# Designing a minibinder against YggL

A tryptophan in a loop near the end of the target chain marks this binding site, which also takes in a stretch of strand and the face of a helix. The target is the 50S ribosome-binding protein YggL from Butyricimonas. All structures and binding outcomes here are computed, not measured in a laboratory.

Target sequence: MRKRLRKKLHKGEFQELGFSFEAVIKENVDDNGFDAWMNELGKLLNQMGLNMIGSVYSGVCGGTITRQQGRVTLKEWELLSAWLREHAQIFDQVTVGKLEDLWRDD

Starting 92-residue minibinder: MFLRIDILKDDDGIYRLFVQDDNGRAVSFVSDDLDDVLEFLREVLEEIRKGKLLPNFYNKKFASKYPPHVFSVQPGVDLELLMKEIKKAFKQ

Co-folded model of the target and the binder:
């Protein structure tokens, strides 16, 4: 596979590893409480040079954490997993996914 | 800075998009085709990356009986990954 095609398809040296999490927001948490939590996570991600696609639907918060054209490392995953569990006071449940290829066909 | 992206689909199959920054600036877009919505969103995000500001218009009339899918992204987000996640949220 040629280098240009590998870059376009995110394969080989262009593989992007990341992870997702999912959290059920407590019913008594208002927008201000959630926004404060999101801002703290955003500060940490900026310090680590990572990005996130955050989502909320029907009281469930999710996030996909990535590095543009690169990999979230195992050490970074471990740190963020610990942070998510330690800062989970606004959630009834937090599930942190494994490191995975974000562009996996299956 | 995070951008807030609200997308909902109503009973008539109409998609409504609302993009808002931390300064109360926003844009909206309406289409019956999700691909049109995503193309508009891509253009908005690309302009933000060039330093353009969203219009100074803030309309809280995004009232619907259907909850929106709300996405929060940093301006540096991978646009192709974002489009993939949005399409997954509306997958049939």
């Amino acid at each position: 596979m040629r280098k240009r095609l590998r870059k376009k398809l995110h394969k080989g040296e262009f593989q992007e590893l990341g992870f997702s999490f999912e959290a059920v927001i407590k019913e008594n948490v208002d927008d201000n409480g959630f926004d404060a939590w999101m801002n703290e996570l955003g500060k940490l991600l900026n310090q680590m040079g990572l990005n996130m696609i955050g989502s909320v639907y029907s009281g469930v918060c999710g996030g996909t954490i990535t590095r543009q054209q690169g990999r979230v490392t195992l050490k970074e995953w471990e740190l963020l997993s610990a942070w998510l569990r330690e800062h989970a006071q606004i959630f009834d449940q937090v599930t942190v996914g494994k490191l995975e290829d974000l562009w996996r066909d299956d | 800075m995070f951008l807030r992206i609200d997308i909902l689909k109503d009973d008539d199959g109409i998609y409504r998009l609302f993009v808002q920054d931390d300064n109360g600036r926003a844009v909206s877009f309406v289409s019956d085709d999700l691909d049109d919505v995503l193309e508009f969103l891509r253009e908005v995000l690309e302009e933000i990356r060039k330093g353009k500001l969203l219009p100074n218009f803030y309309n809280k009339k995004f009232a619907s009986k259907y909850p929106p899918h709300v996405f929060s992204v940093q301006p540096g987000v991978d646009l192709e990954l974002l489009m993939k996640e949005i399409k997954k949220a509306f997958k049939q």

The binder's fourth strand pairs with the target's backbone at Gly54 and Val56, while its second helix lies against target Ile53 and Trp103. Each mutant is made from, and compared with, the working design, meaning the best so far. All mutations are in the binder.

## Lys60Phe and Phe90Met

Weaker or stronger: the binder with Lys60Phe and Phe90Met?

Prediction: Weaker. Neither loop residue Lys60 nor second-helix residue Phe90 steadily touches the target, yet the mutant cannot be placed on it reliably. The contacts do not explain this result.

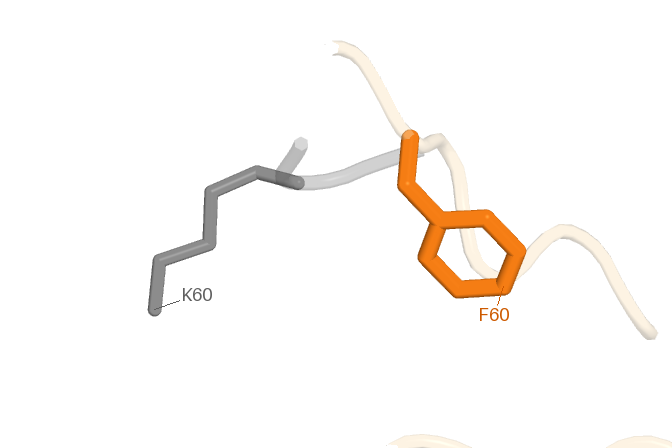
Lys60Phe, overlaid on the earlier pose, with the old side chain gray and the new one orange; target residues, blue in close-ups, are too distant to appear. Here and below, any dashes link polar atoms that lie close in one sampled model; only those that persist from model to model count as bonds in the text.

## Val70Ala and Lys84Gln

Compared with the working design, has the Val70Ala and Lys84Gln version improved binding?

Prediction: No, binding has declined. Val70 pairs backbones with target Val56, while Lys84 rests on target Trp103 and hydrogen-bonds to the Leu102 backbone. The mutant's placement is uncertain. Alanine's lower strand preference could matter, but either mutation may be responsible.

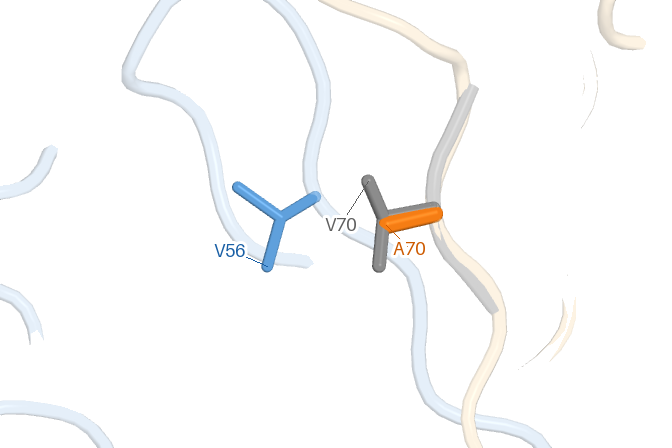
Val70Ala beside target Val56.

## Pro67Lys

Relative to the working design, is the Pro67Lys mutant a tighter or a looser binder?

Prediction: Neither; affinity is about the same. The loop proline sits against target Tyr57, whereas lysine only grazes Tyr57 and Ser58. Proline seems dispensable here, but lysine is not adopted.

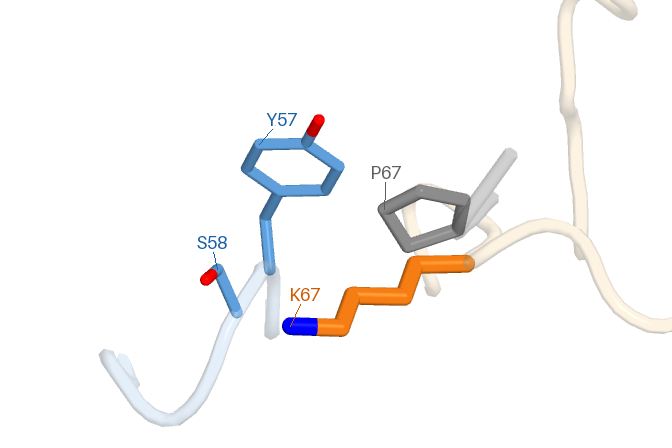
Pro67Lys with target Tyr57 and Ser58.

## Gln74Phe, Leu82Ser and Lys84Arg

Should I expect Gln74Phe, Leu82Ser and Lys84Arg to boost binding?

Prediction: No, expect a decline. No dependable bound arrangement emerges. Loop residue Gln74 hydrogen-bonds to target Asn46 and the Met52 backbone, which a phenylalanine side chain cannot do. Leu82's contact with target Ile53 and Lys84's with Leu102 and Trp103 are also at stake, so the cause is unresolved.

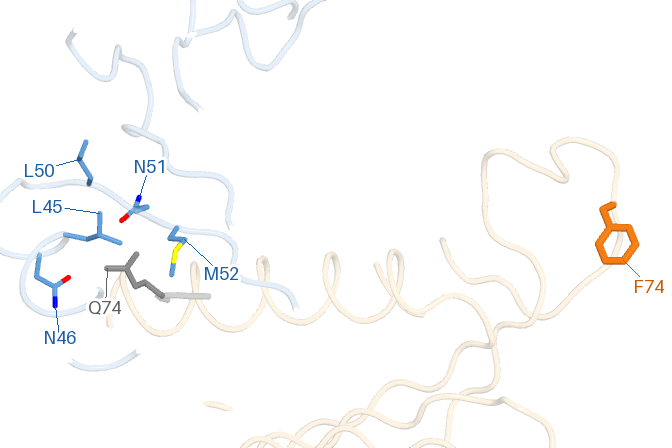
Gln74Phe, overlaid on the earlier pose, near target Asn46, Asn51 and Met52.

## Leu81Glu

Is Leu81Glu likely to make the binder stickier toward the target?

Prediction: No, likely less sticky. From the second helix, Leu81 nestles among target Ile53, Thr66, Leu102 and Trp103. With glutamate, the binder finds no convincing position, probably because burying a charge in this largely nonpolar patch is costly.

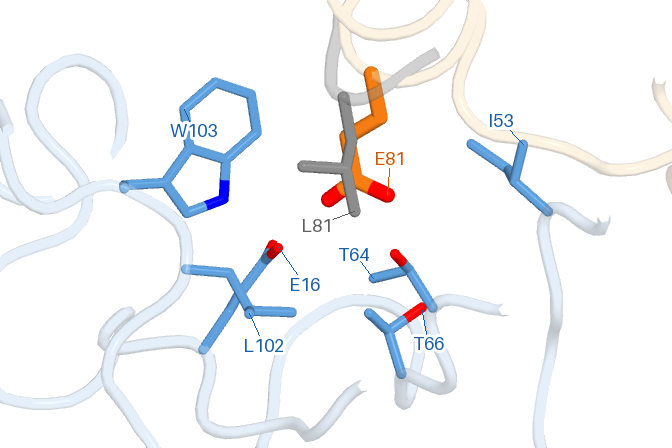
Leu81Glu among target Ile53, Thr66, Leu102 and Trp103.

## Gly76Ser, Leu81Val and Glu85Tyr

What verdict would you give Gly76Ser, Leu81Val and Glu85Tyr?

Prediction: Unfavourable; binding goes down. Loop residue Gly76 only brushes target Asn51 and Gln68, while Leu81 and Glu85 both meet target Ile53. The mutant's contacts are uncertain. Valine may underfill leucine's space, though its effect is not isolated.

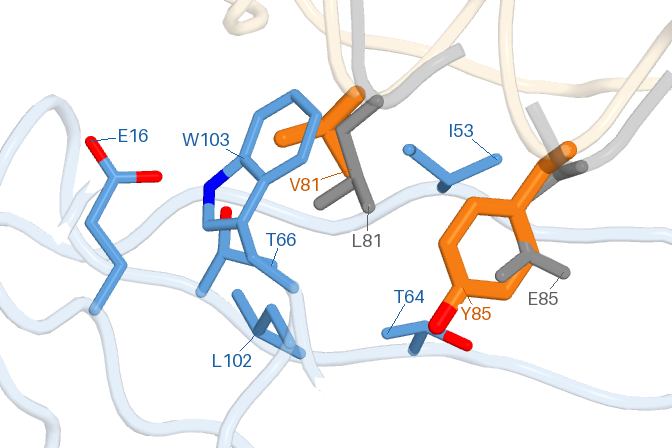
Leu81Val and Glu85Tyr near target Ile53, Thr64 and Trp103.

## Val73Met, Leu81Lys and Lys84Glu

Weaker or stronger: the binder with Val73Met, Leu81Lys and Lys84Glu?

Prediction: Weaker. Strand residue Val73 and helix residues Leu81 and Lys84 together cover target Ile53 and Trp103, and the mutant has no clear fit. A charge at position 81 is again a plausible cause, although the other mutations may contribute.

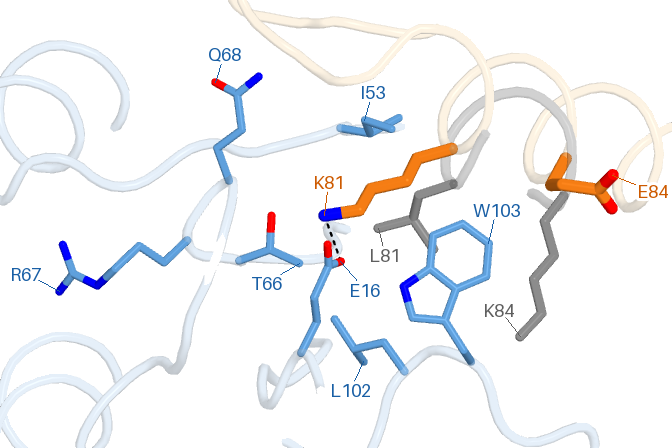
Leu81Lys and Lys84Glu near target Ile53, Leu102 and Trp103.

## Ser72Thr

Does the Ser72Thr version improve on the working design's binding?

Prediction: No, binding is on a par. Threonine preserves the strand's backbone hydrogen bond with target Gly54 and adds no contact. Elsewhere, binder Phe2 loses target Met38 and Met52, and binder Leu81 loses target Thr66, at no evident cost. Serine stays.

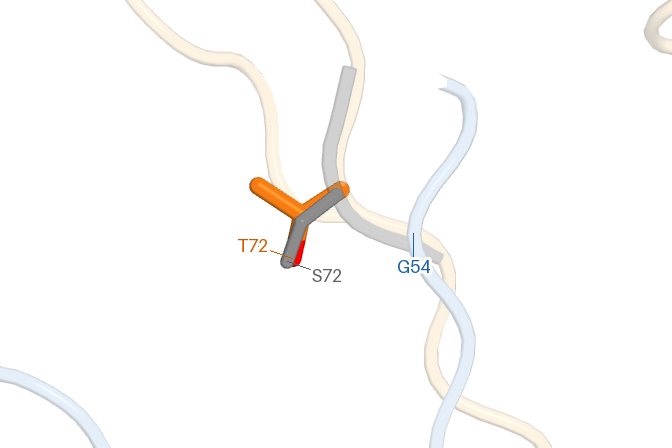
Ser72Thr opposite target Gly54.

## Leu82Ala

Is the Leu82Ala mutant a tighter or a looser binder than the working design?

Prediction: Neither; affinity roughly matches. Shortening this helix residue leaves only a glancing contact with target Ile53, while binder Gln74 gains a backbone hydrogen bond with target Met52. Leu82 appears peripheral, and the working design is unchanged.

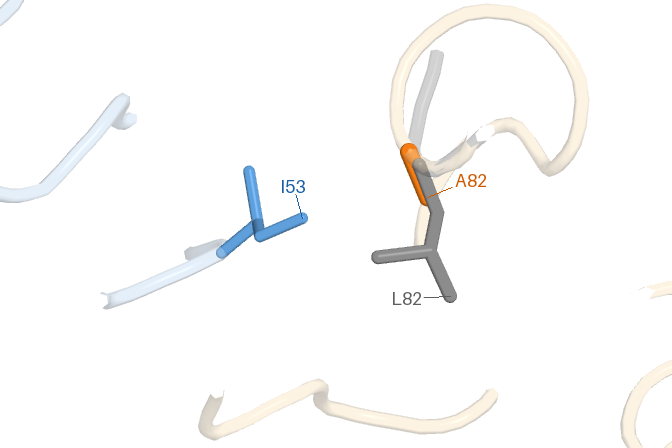
Leu82Ala next to target Ile53.

## Leu81Ala

Should I expect Leu81Ala to boost binding?

Prediction: No, expect a decline. Without leucine's reach toward target Ile53, Thr66, Leu102 and Trp103, the binder has no reliable placement. Alanine brings no charge, which suggests that the nonpolar bulk itself matters.

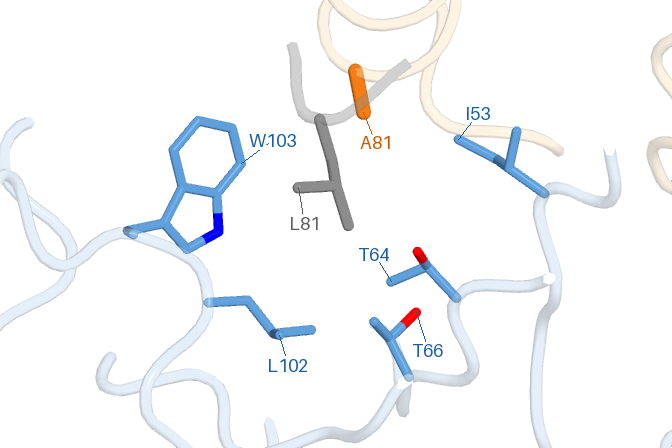
Leu81Ala facing target Ile53, Thr66, Leu102 and Trp103.

## Ser72Phe

Is Ser72Phe likely to make the binder stickier?

Prediction: Yes, likely stickier. The backbone bond to target Gly54 remains, and the residue now also presses against target Phe34 and Gly54. Glycine has no side chain, so it probably leaves room that a ring fills better than serine or threonine. This mutant becomes the working design.

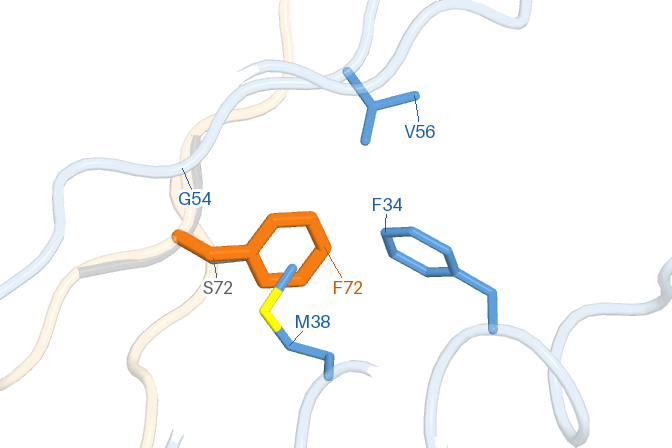
Ser72Phe with target Phe34, Met38, Gly54 and Val56.

## Pro67Glu and Lys84Arg

What verdict would you give Pro67Glu with Lys84Arg?

Prediction: Favourable; binding goes up. Glutamate keeps the contact with target Tyr57 and adds hydrogen bonds to Ser58's side chain and backbone, good partners for a carboxylate. Arginine, like lysine, bonds to the target's Leu102 backbone. The new bonds may help, but neither mutation is tested alone. Both are carried forward.

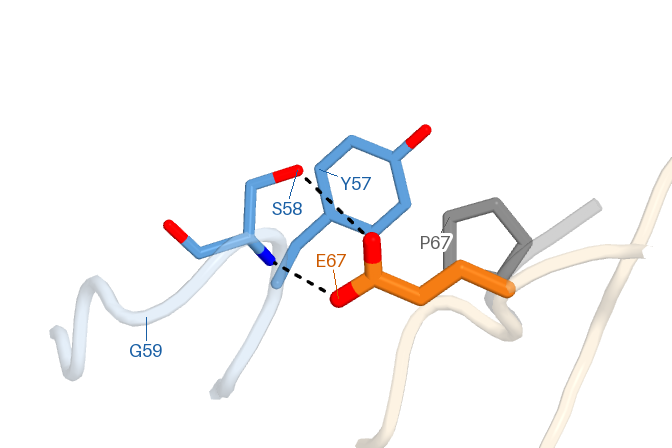
Pro67Glu beside target Tyr57, Ser58 and Gly59.

## Asp33Ser, Phe72Tyr and Glu85Lys

Weaker or stronger: the binder with Asp33Ser, Phe72Tyr and Glu85Lys?

Prediction: Stronger. Tyr72 retains target Phe34 and Gly54 and extends to Met38 and Val56. Lys85 still lies on target Ile53 and now also touches and hydrogen-bonds to Thr64. Loop position 33 makes no lasting contact either way, and binder Arg84 loses its bond to target Leu102. Broader coverage may explain the joint gain, and all three mutations enter the working design.

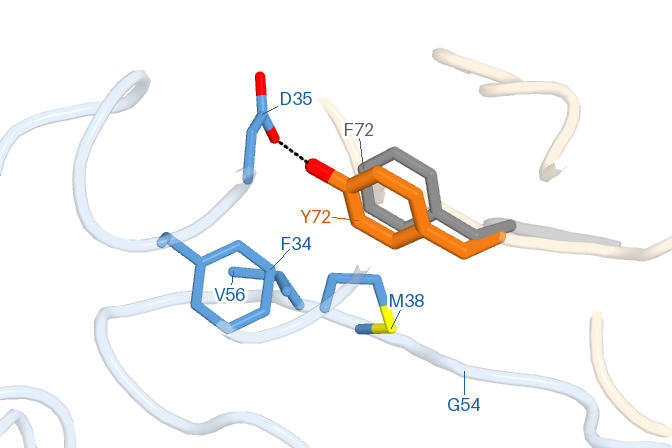
Phe72Tyr amid target Phe34, Met38, Gly54 and Val56.

## Tyr72Met, Arg84Glu and Lys85Glu

Compared with the working design, has the Tyr72Met, Arg84Glu and Lys85Glu version improved binding?

Prediction: No, binding has declined. Methionine keeps much of tyrosine's packing, trading target Val56 for Ser55. Glu84 forfeits arginine's salt bridge with target Asp105, and Glu85 keeps target Ile53 but loses Thr64. Binder Glu67 gains packing against target Ser58. The lost polar links, the missing ring or both could explain the decline.

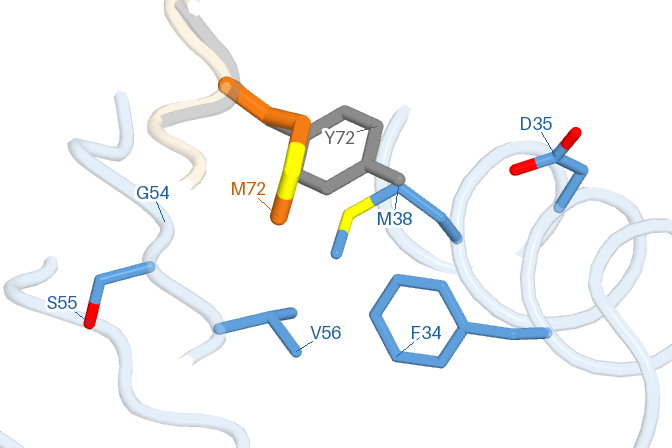
Tyr72Met with target Phe34, Met38, Gly54 and Ser55.

## Phe2Thr

Relative to the working design, is the Phe2Thr mutant tighter or looser?

Prediction: Looser. From the binder's opening loop, Phe2 lies across target Met38, Gly42 and Met52. Threonine holds no stable contact, presumably being too short and polar for this greasy surface.

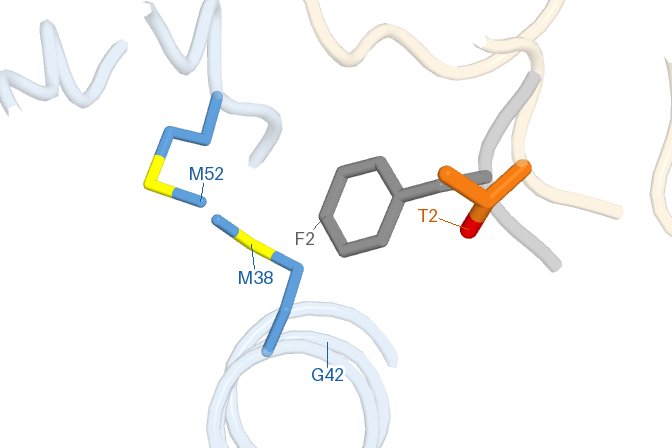
Phe2Thr facing target Met38, Gly42 and Met52.

## Met1Lys, Arg4Lys and Val70Pro

Should I expect Met1Lys, Arg4Lys and Val70Pro to boost binding?

Prediction: No, expect a large decline. Lys1 only skims target Asn46, where methionine rests, and first-strand position 4 loses a faint contact with target Asp31. Pro70 keeps a backbone bond to target Val56 and packs against it, while binder Gly76 gains a backbone bond to target Asn51. These contacts hardly explain so large a drop. Proline lacks an amide hydrogen and may strain strand pairing, but its role is not isolated.

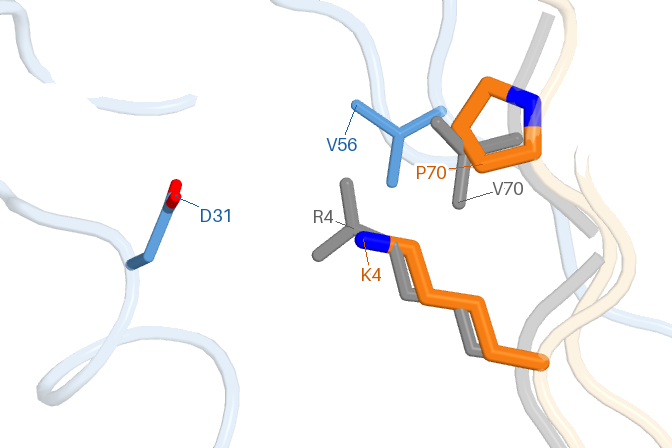
Val70Pro and Arg4Lys with target Val56 and Asp31.

## What does this target want from a binder?

The best design overall carries Asp33Ser, Pro67Glu, Ser72Tyr, Lys84Arg and Glu85Lys. It is predicted to bind far better than the start, with a confidently modelled interface.

Final sequence: MFLRIDILKDDDGIYRLFVQDDNGRAVSFVSDSLDDVLEFLREVLEEIRKGKLLPNFYNKKFASKYEPHVFYVQPGVDLELLMRKIKKAFKQ

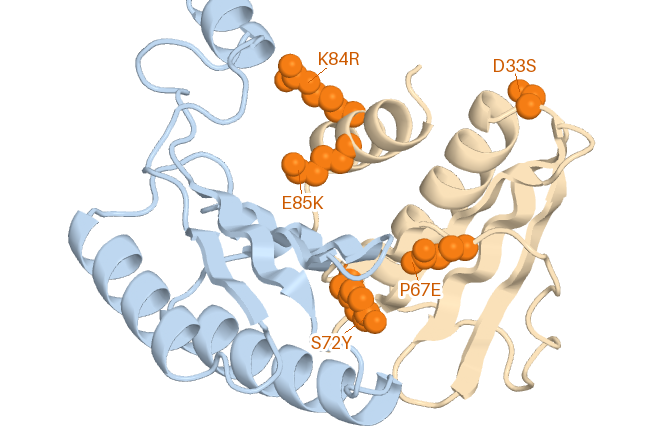
The final complex, with the target pale blue, the binder pale orange and side chains that differ from the start as orange spheres.

The predictions favour a binder strand paired with target Gly54 and Val56, flanked by nonpolar anchors. Single mutations support leucine at binder position 81 against target Ile53 and Trp103, phenylalanine at 2 against target Met38 and Met52, and an aromatic ring at 72 beside target Phe34.

Combined mutations lend less direct support to tyrosine at 72 and to polar partners around this core: glutamate at 67 for target Ser58, arginine at 84 for target Asp105, and lysine at 85 for target Thr64. Position 82 tolerates alanine.

The predictions argue against shrinking or charging position 81, and against a small polar residue at 2. More tentatively, they favour keeping glutamine at 74 and avoiding both proline at 70 and paired glutamates at 84 and 85.